The starting design was a 115-residue nanobody (VHH) seated against a largely helical patch of a transglutaminase-like domain-containing protein from Chromatiaceae. All structures and binding outcomes described here were computed, and none was measured. Residues are numbered sequentially along each chain, not by an antibody scheme.

Target sequence: MRLLLAAEPLIEVDSEQIQHIAMLLKEANPMATASAINDWVSNHLQYSGYRRNAIGALAALNHRQGDCTEFAHLFIALARAADLPARTMAGYVLGPTQRPSAAGLHNWAEVLVHARWLIADPQHRLLGDGDGRYLATRRLGVVPEAPWPSEAVRFWVEGDGVSVRMR

Starting nanobody sequence: EVQLVESGGGLVQTGDSLRLSCAASGSIFSIMRGAWFRQAPGKQRELVARVTSSGSEPYADFAKVRFTISRDTAKQTVYLQMSSLRPEDTAVYYCAVFGPVDFYWGQGTQVTVSS

Predicted complex (target, then binder):
Amino acid sequence: MRLLLAAEPLIEVDSEQIQHIAMLLKEANPMATASAINDWVSNHLQYSGYRRNAIGALAALNHRQGDCTEFAHLFIALARAADLPARTMAGYVLGPTQRPSAAGLHNWAEVLVHARWLIADPQHRLLGDGDGRYLATRRLGVVPEAPWPSEAVRFWVEGDGVSVRMR
Amino acid sequence: EVQLVESGGGLVQTGDSLRLSCAASGSIFSIMRGAWFRQAPGKQRELVARVTSSGSEPYADFAKVRFTISRDTAKQTVYLQMSSLRPEDTAVYYCAVFGPVDFYWGQGTQVTVSS
Repeated sequence: MRLLLAAEPLIEVDSEQIQHIAMLLKEANPMATASAINDWVSNHLQYSGYRRNAIGALAALNHRQGDCTEFAHLFIALARAADLPARTMAGYVLGPTQRPSAAGLHNWAEVLVHARWLIADPQHRLLGDGDGRYLATRRLGVVPEAPWPSEAVRFWVEGDGVSVRMR
Repeated sequence: EVQLVESGGGLVQTGDSLRLSCAASGSIFSIMRGAWFRQAPGKQRELVARVTSSGSEPYADFAKVRFTISRDTAKQTVYLQMSSLRPEDTAVYYCAVFGPVDFYWGQGTQVTVSS
């Protein structure tokens, strides 16, 4: 749990700027805090298209832009600074076909609220259960974005034909 | 664009009271969240008190008894009432307010409490 409150590369929780914004967004209710952070990140950042290299939460905050990775990292930095455990997720957001595709590749956050991991996807203005559209995978192209052991995402195989592609 | 004007600081003696004001101007939005921070020489800026969007008023431990934050939405103003001031309260006091897209800092007002 403490590891999911701590700074890590590209998630600069200890930055004074991140700490101050998080304090201003914090509410007494953890769900209200998560919602305030998600909405603020959604409004603050502009989607900039694909980036070859992630630039981190603090750089994204200052430039007001990023791709899905920067939206997730800024959310996580602010959430952790507001004492909400949060972690990076990678996988697919399903479209109408409900099958994973390259067009659905996405990074998002999960945040722990009232003993439940909620999906926080500020790029898509979503906080909650994701309407069953989020398939978390270990990776697409590999290495955990951070040294967190809880990033060990098991594939989901459920019901009527969702399949996991092996790499 | 939103501008914040802080006032009410100054030099006072131990035991005195002061009321700091932070008025927002040039804005068409209501203040949803407000806070007061302070920064003593050589220290990091620290939270004093906040008023949340729901109206709750969390305080730092050192402020819980002696300070009161309030918000006047009609005047677009956030206040900090400080009583029983001590020399360790000497600092620059900054107001911060939150809007829908961004947040804003004031320029700071000096409070100096002499022995």

The nanobody lay across the target helix bearing H20, I21, M23, L24 and L25. Framework residues F37, R45 and W105 met target H20, while A96, F98 and F103 of CDR3 covered target I21, L24, L25 and W40. On one side, binder R33, R50 and S53 made polar contacts around the target's K26–E27 loop. On the other, binder P100 and D102 reached target N43 and R64.

The first candidate carried F98M, at a CDR3 residue that rested against target L25 and W40. The mutation was computed to be strongly favorable, and this candidate became the working design. Methionine kept both contacts and added target I21 and L24, while binder A35 also came against L24. A flexible, unbranched side chain probably fitted between these hydrophobic residues better than a rigid ring.

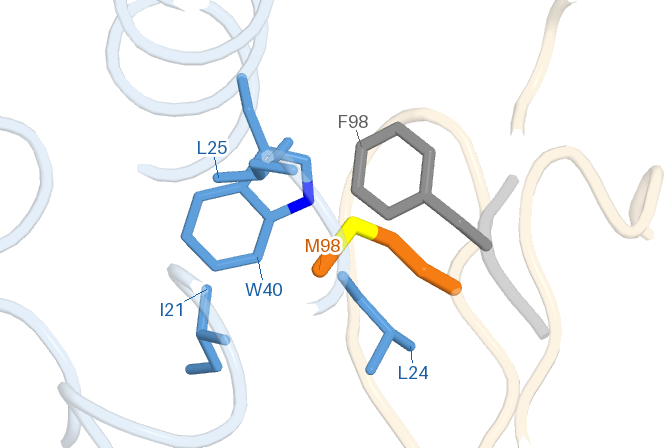
F98M with target I21, L24, L25 and W40, showing the old side chain in gray, the new one in orange and target residues in blue. Dashes in these pictures mark polar contacts in a single prediction; a bond that most other predictions lack is treated as absent in the text.

In R50S/A96S/F103W, R50 had hydrogen-bonded to the backbone of target M23 and K26, A96 had grazed target L24, and F103 had lain against target I21 and L24. The combination was computed to be unfavorable. W103 reached target W40, H44 and L61 but left L24, as did binder A35 and F37, and S50 made no lasting contact. The larger ring apparently did not compensate for these losses.

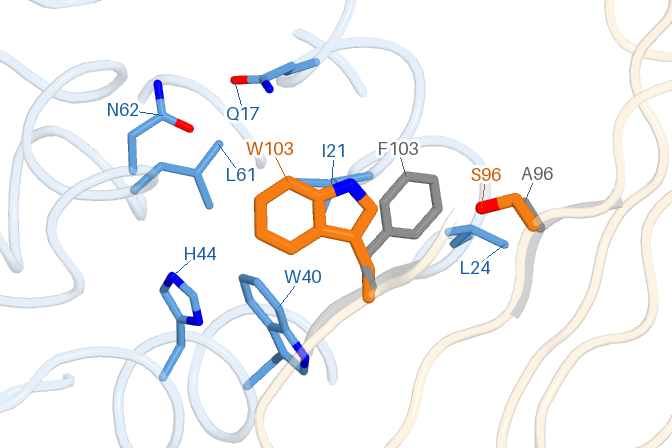
F103W and A96S near target I21, L24, W40, H44 and L61.

R33Y replaced a CDR1 arginine that touched target L25, hydrogen-bonded to the L24 backbone and formed a salt bridge with E27. The computed effect was strongly unfavorable. Tyrosine contacted both target leucines and hydrogen-bonded to E27, but the salt bridge and backbone bond were gone. Leaving that carboxylate without a charged partner may have been the cost.

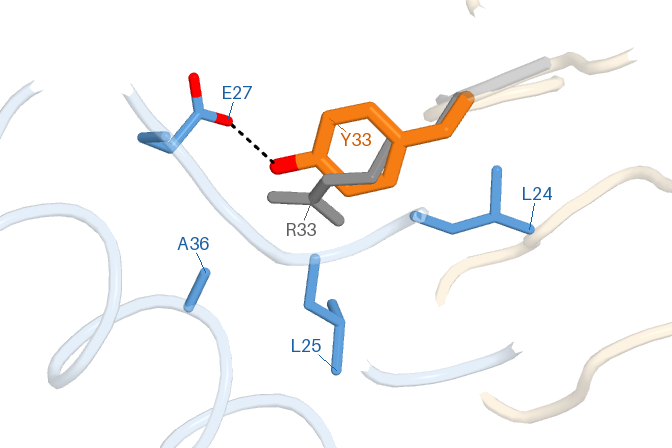
R33Y beside target L24, L25 and E27.

A35W altered the small CDR1 residue lying against target L24. It was computed to be highly unfavorable, and the nanobody could no longer be placed reliably. There was probably no room for an indole ring so close to the helix.

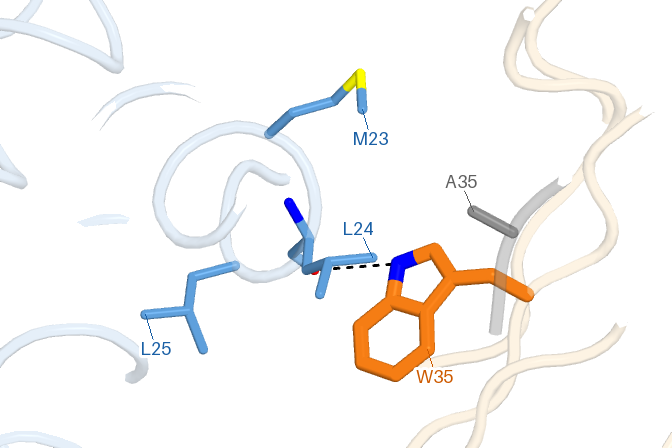
A35W facing target M23, L24 and L25.

The next candidate was S54D/P58R/P100G. S54 had skimmed target E27, P58 had no stable contact, and the P100 backbone had hydrogen-bonded to target N43. This set was computed to be unfavorable. D54 put a negative charge beside E27, R58 only brushed target A28, and G100 lost the N43 bond. The salt bridge from binder D102 to target R64 also disappeared. Both repulsion and a looser CDR3 were plausible causes.

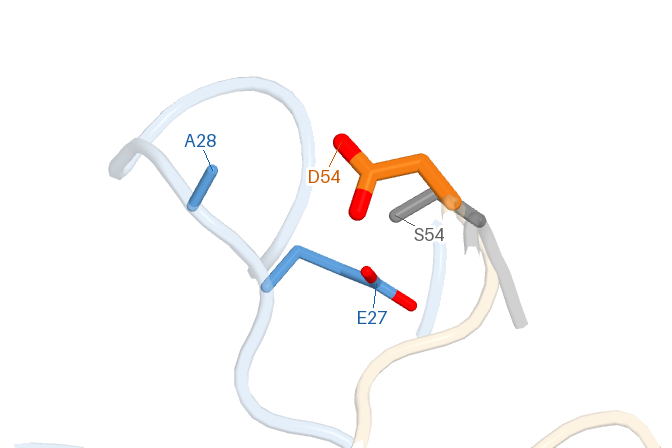
S54D near target E27 and A28.

S53D/G99R/P100D changed a serine hydrogen-bonded to target E27, a glycine just touching target W40, and the proline bonded to target N43. A large unfavorable effect was computed. D53 bonded to E27 through its backbone but brought a like charge close to it. R99 found no lasting partner, and D100 lost the N43 bond. Repulsion from E27 may again have contributed.

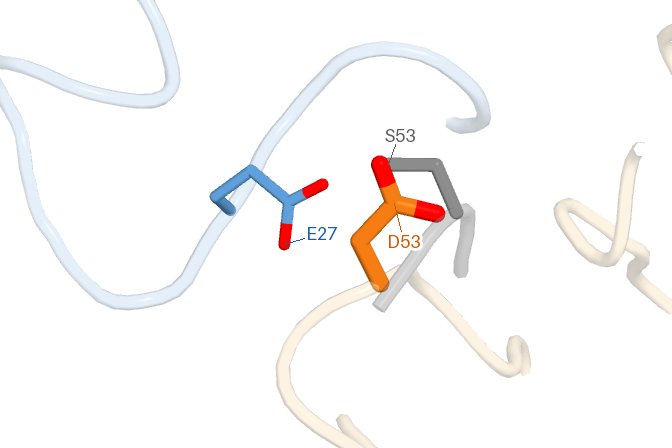
S53D next to target E27.

R50L/T52Y/D102G involved the arginine bonded to the target backbone at M23 and K26, a threonine grazing target K26 and E27, and an aspartate paired with target H44 and R64. Together they were computed to be strongly unfavorable. L50 touched target L24, Y52 bonded to the K26 backbone, and G102 made a backbone bond to H44. These contacts seemed poor substitutes for the charged side chains at both edges of the interface.

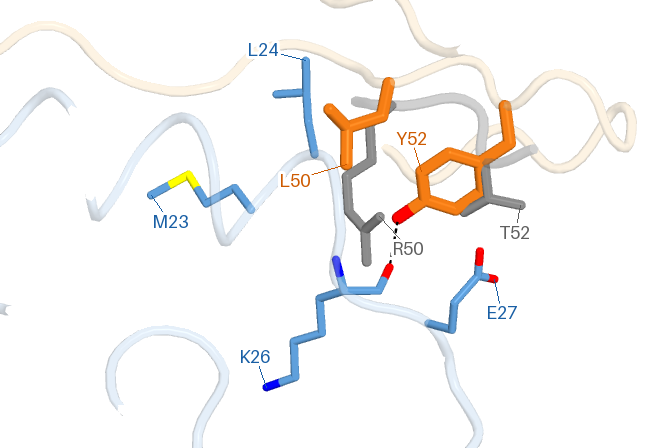
R50L and T52Y with target M23, L24, K26 and E27.

A35V made a modest enlargement of the alanine facing target L24. It was computed to be highly unfavorable. Valine still touched L24, but binder F37 lost that residue, binder L47 lost target M23, and binder S53 lost its bond to target E27, although new contacts appeared elsewhere. Taken with A35W, this suggested that even two added methyl groups disturbed the seating on the helix.

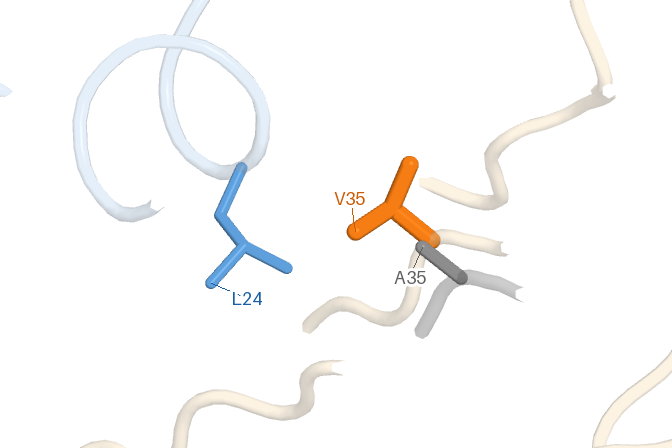
A35V against target L24.

R33F/T52Y/M98V changed the salt-bridge partner of target E27, the threonine at the edge of the same loop, and the methionine among target I21, L24, L25 and W40. The candidate was computed to be strongly unfavorable, with no dependable binding arrangement. Losing a charge while shortening the central hydrophobic side chain could explain this, though the effects were not separable.

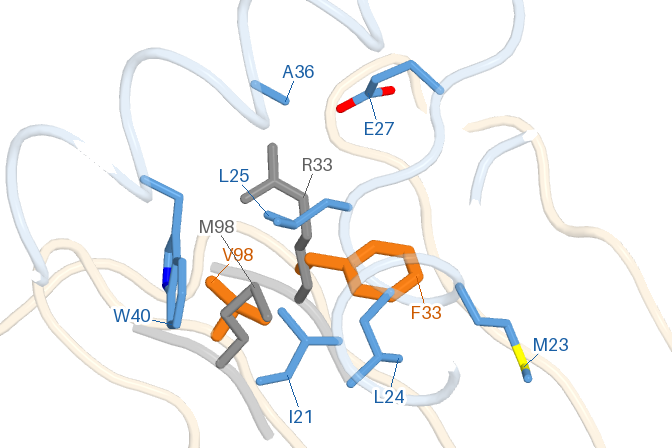
R33F and M98V with target I21, L24, L25, E27 and W40.

In P58R/P100G/V101T, P58 had been free of steady contacts, P100 had bonded to target N43, and V101 had touched N43 and made a backbone bond to target H44. The computed outcome was unfavorable. R58 grazed target A28 and T101 still touched N43, but both backbone bonds were lost. Glycine may have left the CDR3 tip too flexible to hold them.

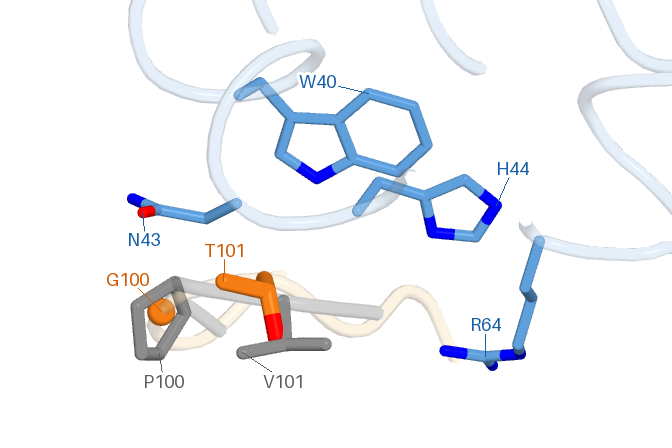
V101T and P100G near target W40, N43, H44 and R64.

P58R was then tested alone, at a CDR2 position with no regular target partner. It was computed to be essentially neutral and was not retained. The arginine made only glancing contact with target A28. The penalty in the preceding candidate therefore probably came from its CDR3 mutations.

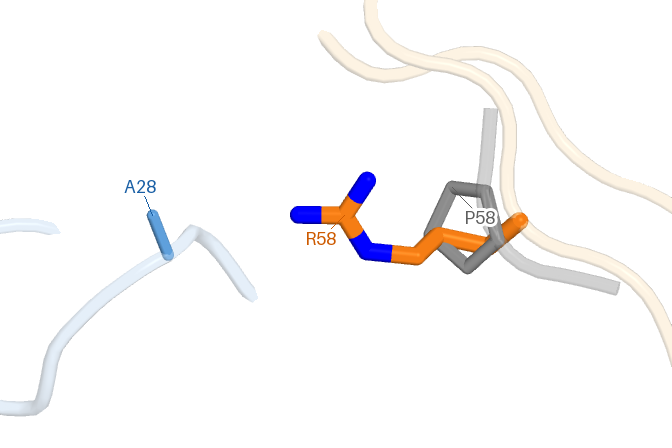
P58R near target A28.

R50M/M98I/P100Y replaced the arginine bonded to target M23 and K26, the central methionine, and the proline bonded to target N43. This combination was computed to be strongly unfavorable. M50 touched M23 without either backbone bond, and I98 no longer reached target I21. Y100 both contacted and hydrogen-bonded to N43, a gain that the other losses presumably outweighed.

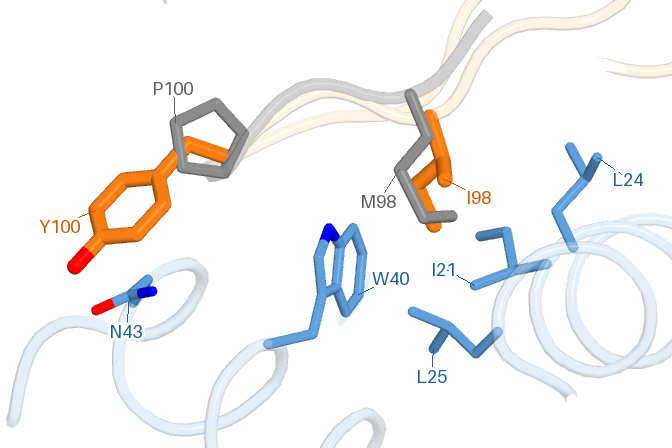
M98I and P100Y with target I21, L24, L25, W40 and N43.

In S53W/D102H/F103K, S53 had bonded to target E27, D102 to target H44 and R64, and F103 had covered target I21 and L24. The effect was computed to be highly unfavorable, and the position of the nanobody became uncertain. Removing the acidic partner of R64 and introducing a charge beside hydrophobic residues were both likely liabilities.

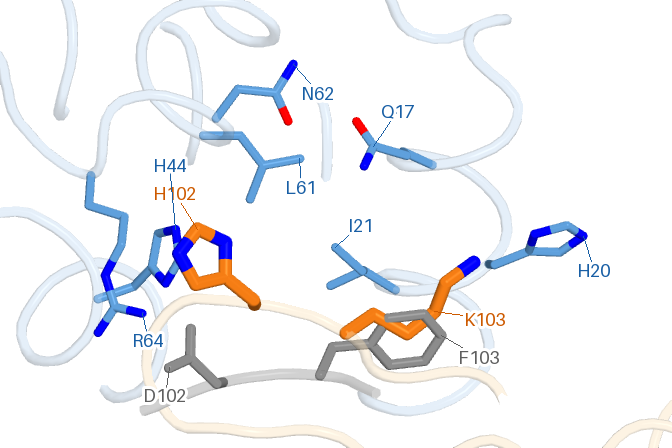
F103K and D102H, superimposed on the working design's pose, near target H20, I21, H44 and R64.

R33Y/S56N/F103L altered the arginine paired with target E27, a serine without steady contacts, and the phenylalanine against target I21 and L24. It was computed to be strongly unfavorable. Y33 touched target L24 and L25 and hydrogen-bonded to E27, N56 stayed unengaged, and L103 kept only L24. As with R33Y alone, nothing replaced the lost salt bridge, which may account for the similar result.

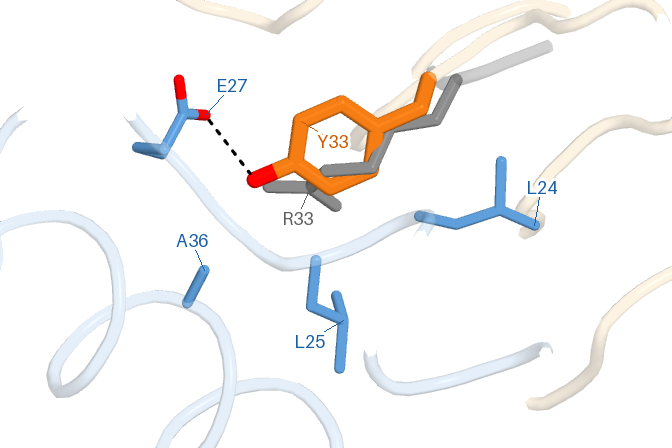
R33Y with target L24, L25 and E27.

P58R/P100R/V101T returned to the unengaged proline of CDR2 and the two CDR3 residues with backbone bonds to target N43 and H44. The set was computed to be favorable, and all three mutations entered the working design. R100 contacted and hydrogen-bonded to N43, despite lying near the like charge of target R125. T101 kept the H44 bond, binder G99 gained a backbone bond to target W40, and R58 had no stable partner. This candidate differed from P58R/P100G/V101T only at position 100, so arginine outperformed glycine there, probably by securing the loop against N43.

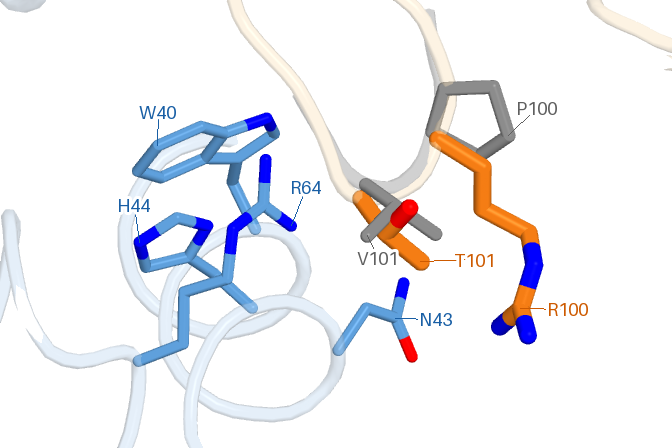
V101T and P100R near target W40, N43, H44 and R64.

R50Y/M98Y/Y104I changed the arginine bonded to target M23 and K26, the methionine in the hydrophobic patch, and a tyrosine with no lasting contact. The computed effect was strongly unfavorable, and no reliable complex emerged. A ring at position 98 may have fitted poorly, as inferred for the original phenylalanine, but the loss of R50 was also a possible cause.

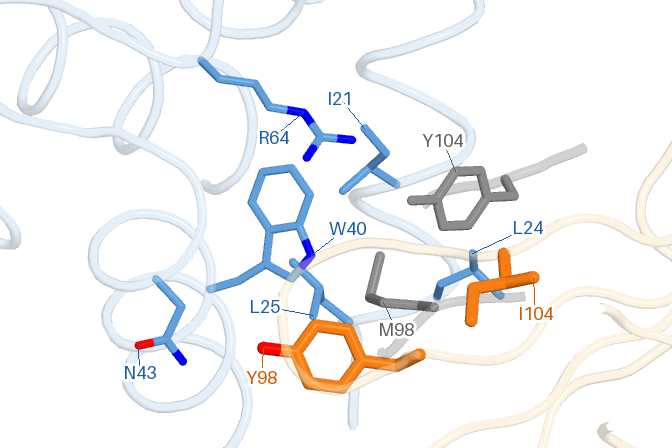
M98Y and Y104I with target I21, L24, L25, W40, N43 and R64.

In R33Y/G99R/F103L, R33 had contacted target L24, L25 and E27, G99 had bonded to target W40, and F103 had lain against target H20, I21 and L24. The combination was computed to be favorable and became the working design. Y33 rested on L24 and L25, R99 had no steady partner, and L103 made only light contacts. Binder R50 gave up its bond to target M23, bonded to the L24 backbone and took over the salt bridge with E27. That handover may explain why tyrosine was tolerated here, unlike in earlier candidates. The contacts did not fully explain the gain, and no single mutation could be credited.

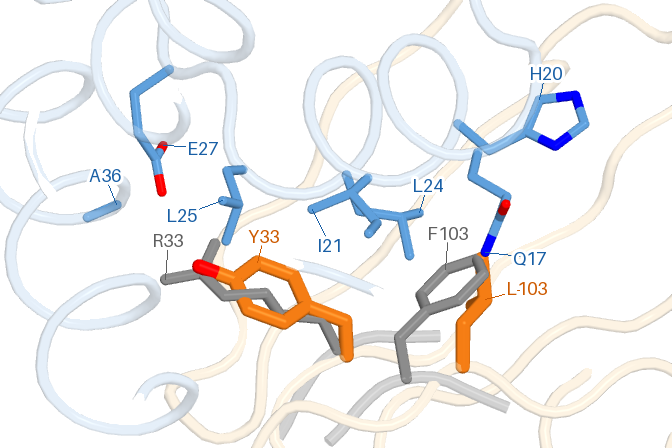
R33Y and F103L with target H20, I21, L24, L25 and E27.

T52Y/M98S/D102T replaced a threonine grazing target E27, the methionine against target I21, L24 and W40, and the aspartate paired with target R64. It was computed to be highly unfavorable, leaving the binding mode unresolved. A small polar residue at the hydrophobic center and the loss of a salt bridge probably both contributed.

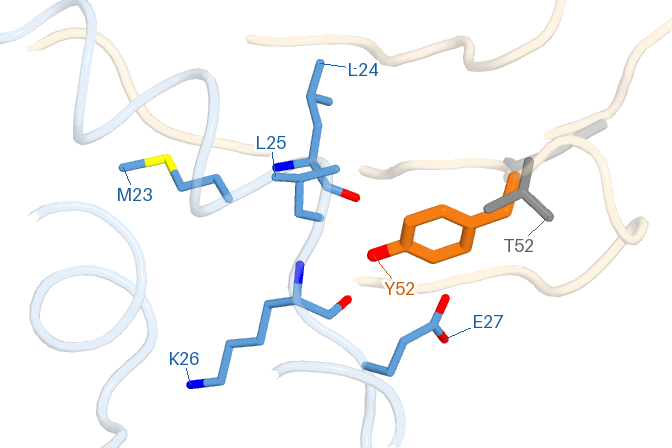
T52Y, superimposed on the working design's pose, near target K26 and E27.

The best design overall therefore carried R33Y/P58R/F98M/G99R/P100R/V101T/F103L. Its predicted binding was far more favorable than that of the starting design, and its interface was modelled with confidence.

Final nanobody sequence: EVQLVESGGGLVQTGDSLRLSCAASGSIFSIMYGAWFRQAPGKQRELVARVTSSGSERYADFAKVRFTISRDTAKQTVYLQMSSLRPEDTAVYYCAVMRRTDLYWGQGTQVTVSS

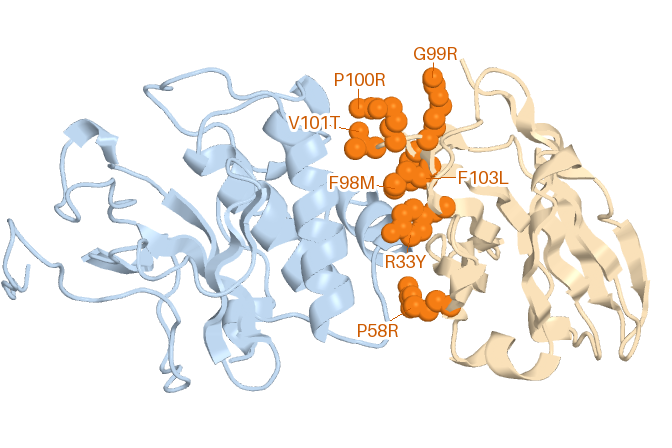
The final complex, with the target in pale blue, the binder in pale orange and side chains that differ from the start as orange spheres.

For this target, the predictions favored close hydrophobic coverage of the H20–L25 helix and the adjacent W40. Methionine at binder position 98 had the clearest support, reaching target I21, L24 and W40. Binder Y33, F37, L47 and W105 completed the cover, and position 35 was best left as alanine.

At the edges, the predictions favored complementary polar groups. Target E27 had an arginine partner in every working design, first binder R33 and finally R50. In the final model, binder R50 and R58 also bonded to exposed target backbone between M23 and K26, and binder S56 bonded to E27. Opposite them, binder T101 engaged target W40, N43 and H44, and binder D102 paired with target R64. Arginine was preferred to glycine at binder position 100, although it was not among the final model's main contacts.

The predictions argued against added bulk at binder position 35, phenylalanine at 98, and removal of R33 without another charged partner for target E27. On the weaker evidence of combined mutations, they also disfavored other replacements of binder M98, loss of binder R50 or D102, and acidic side chains beside target E27.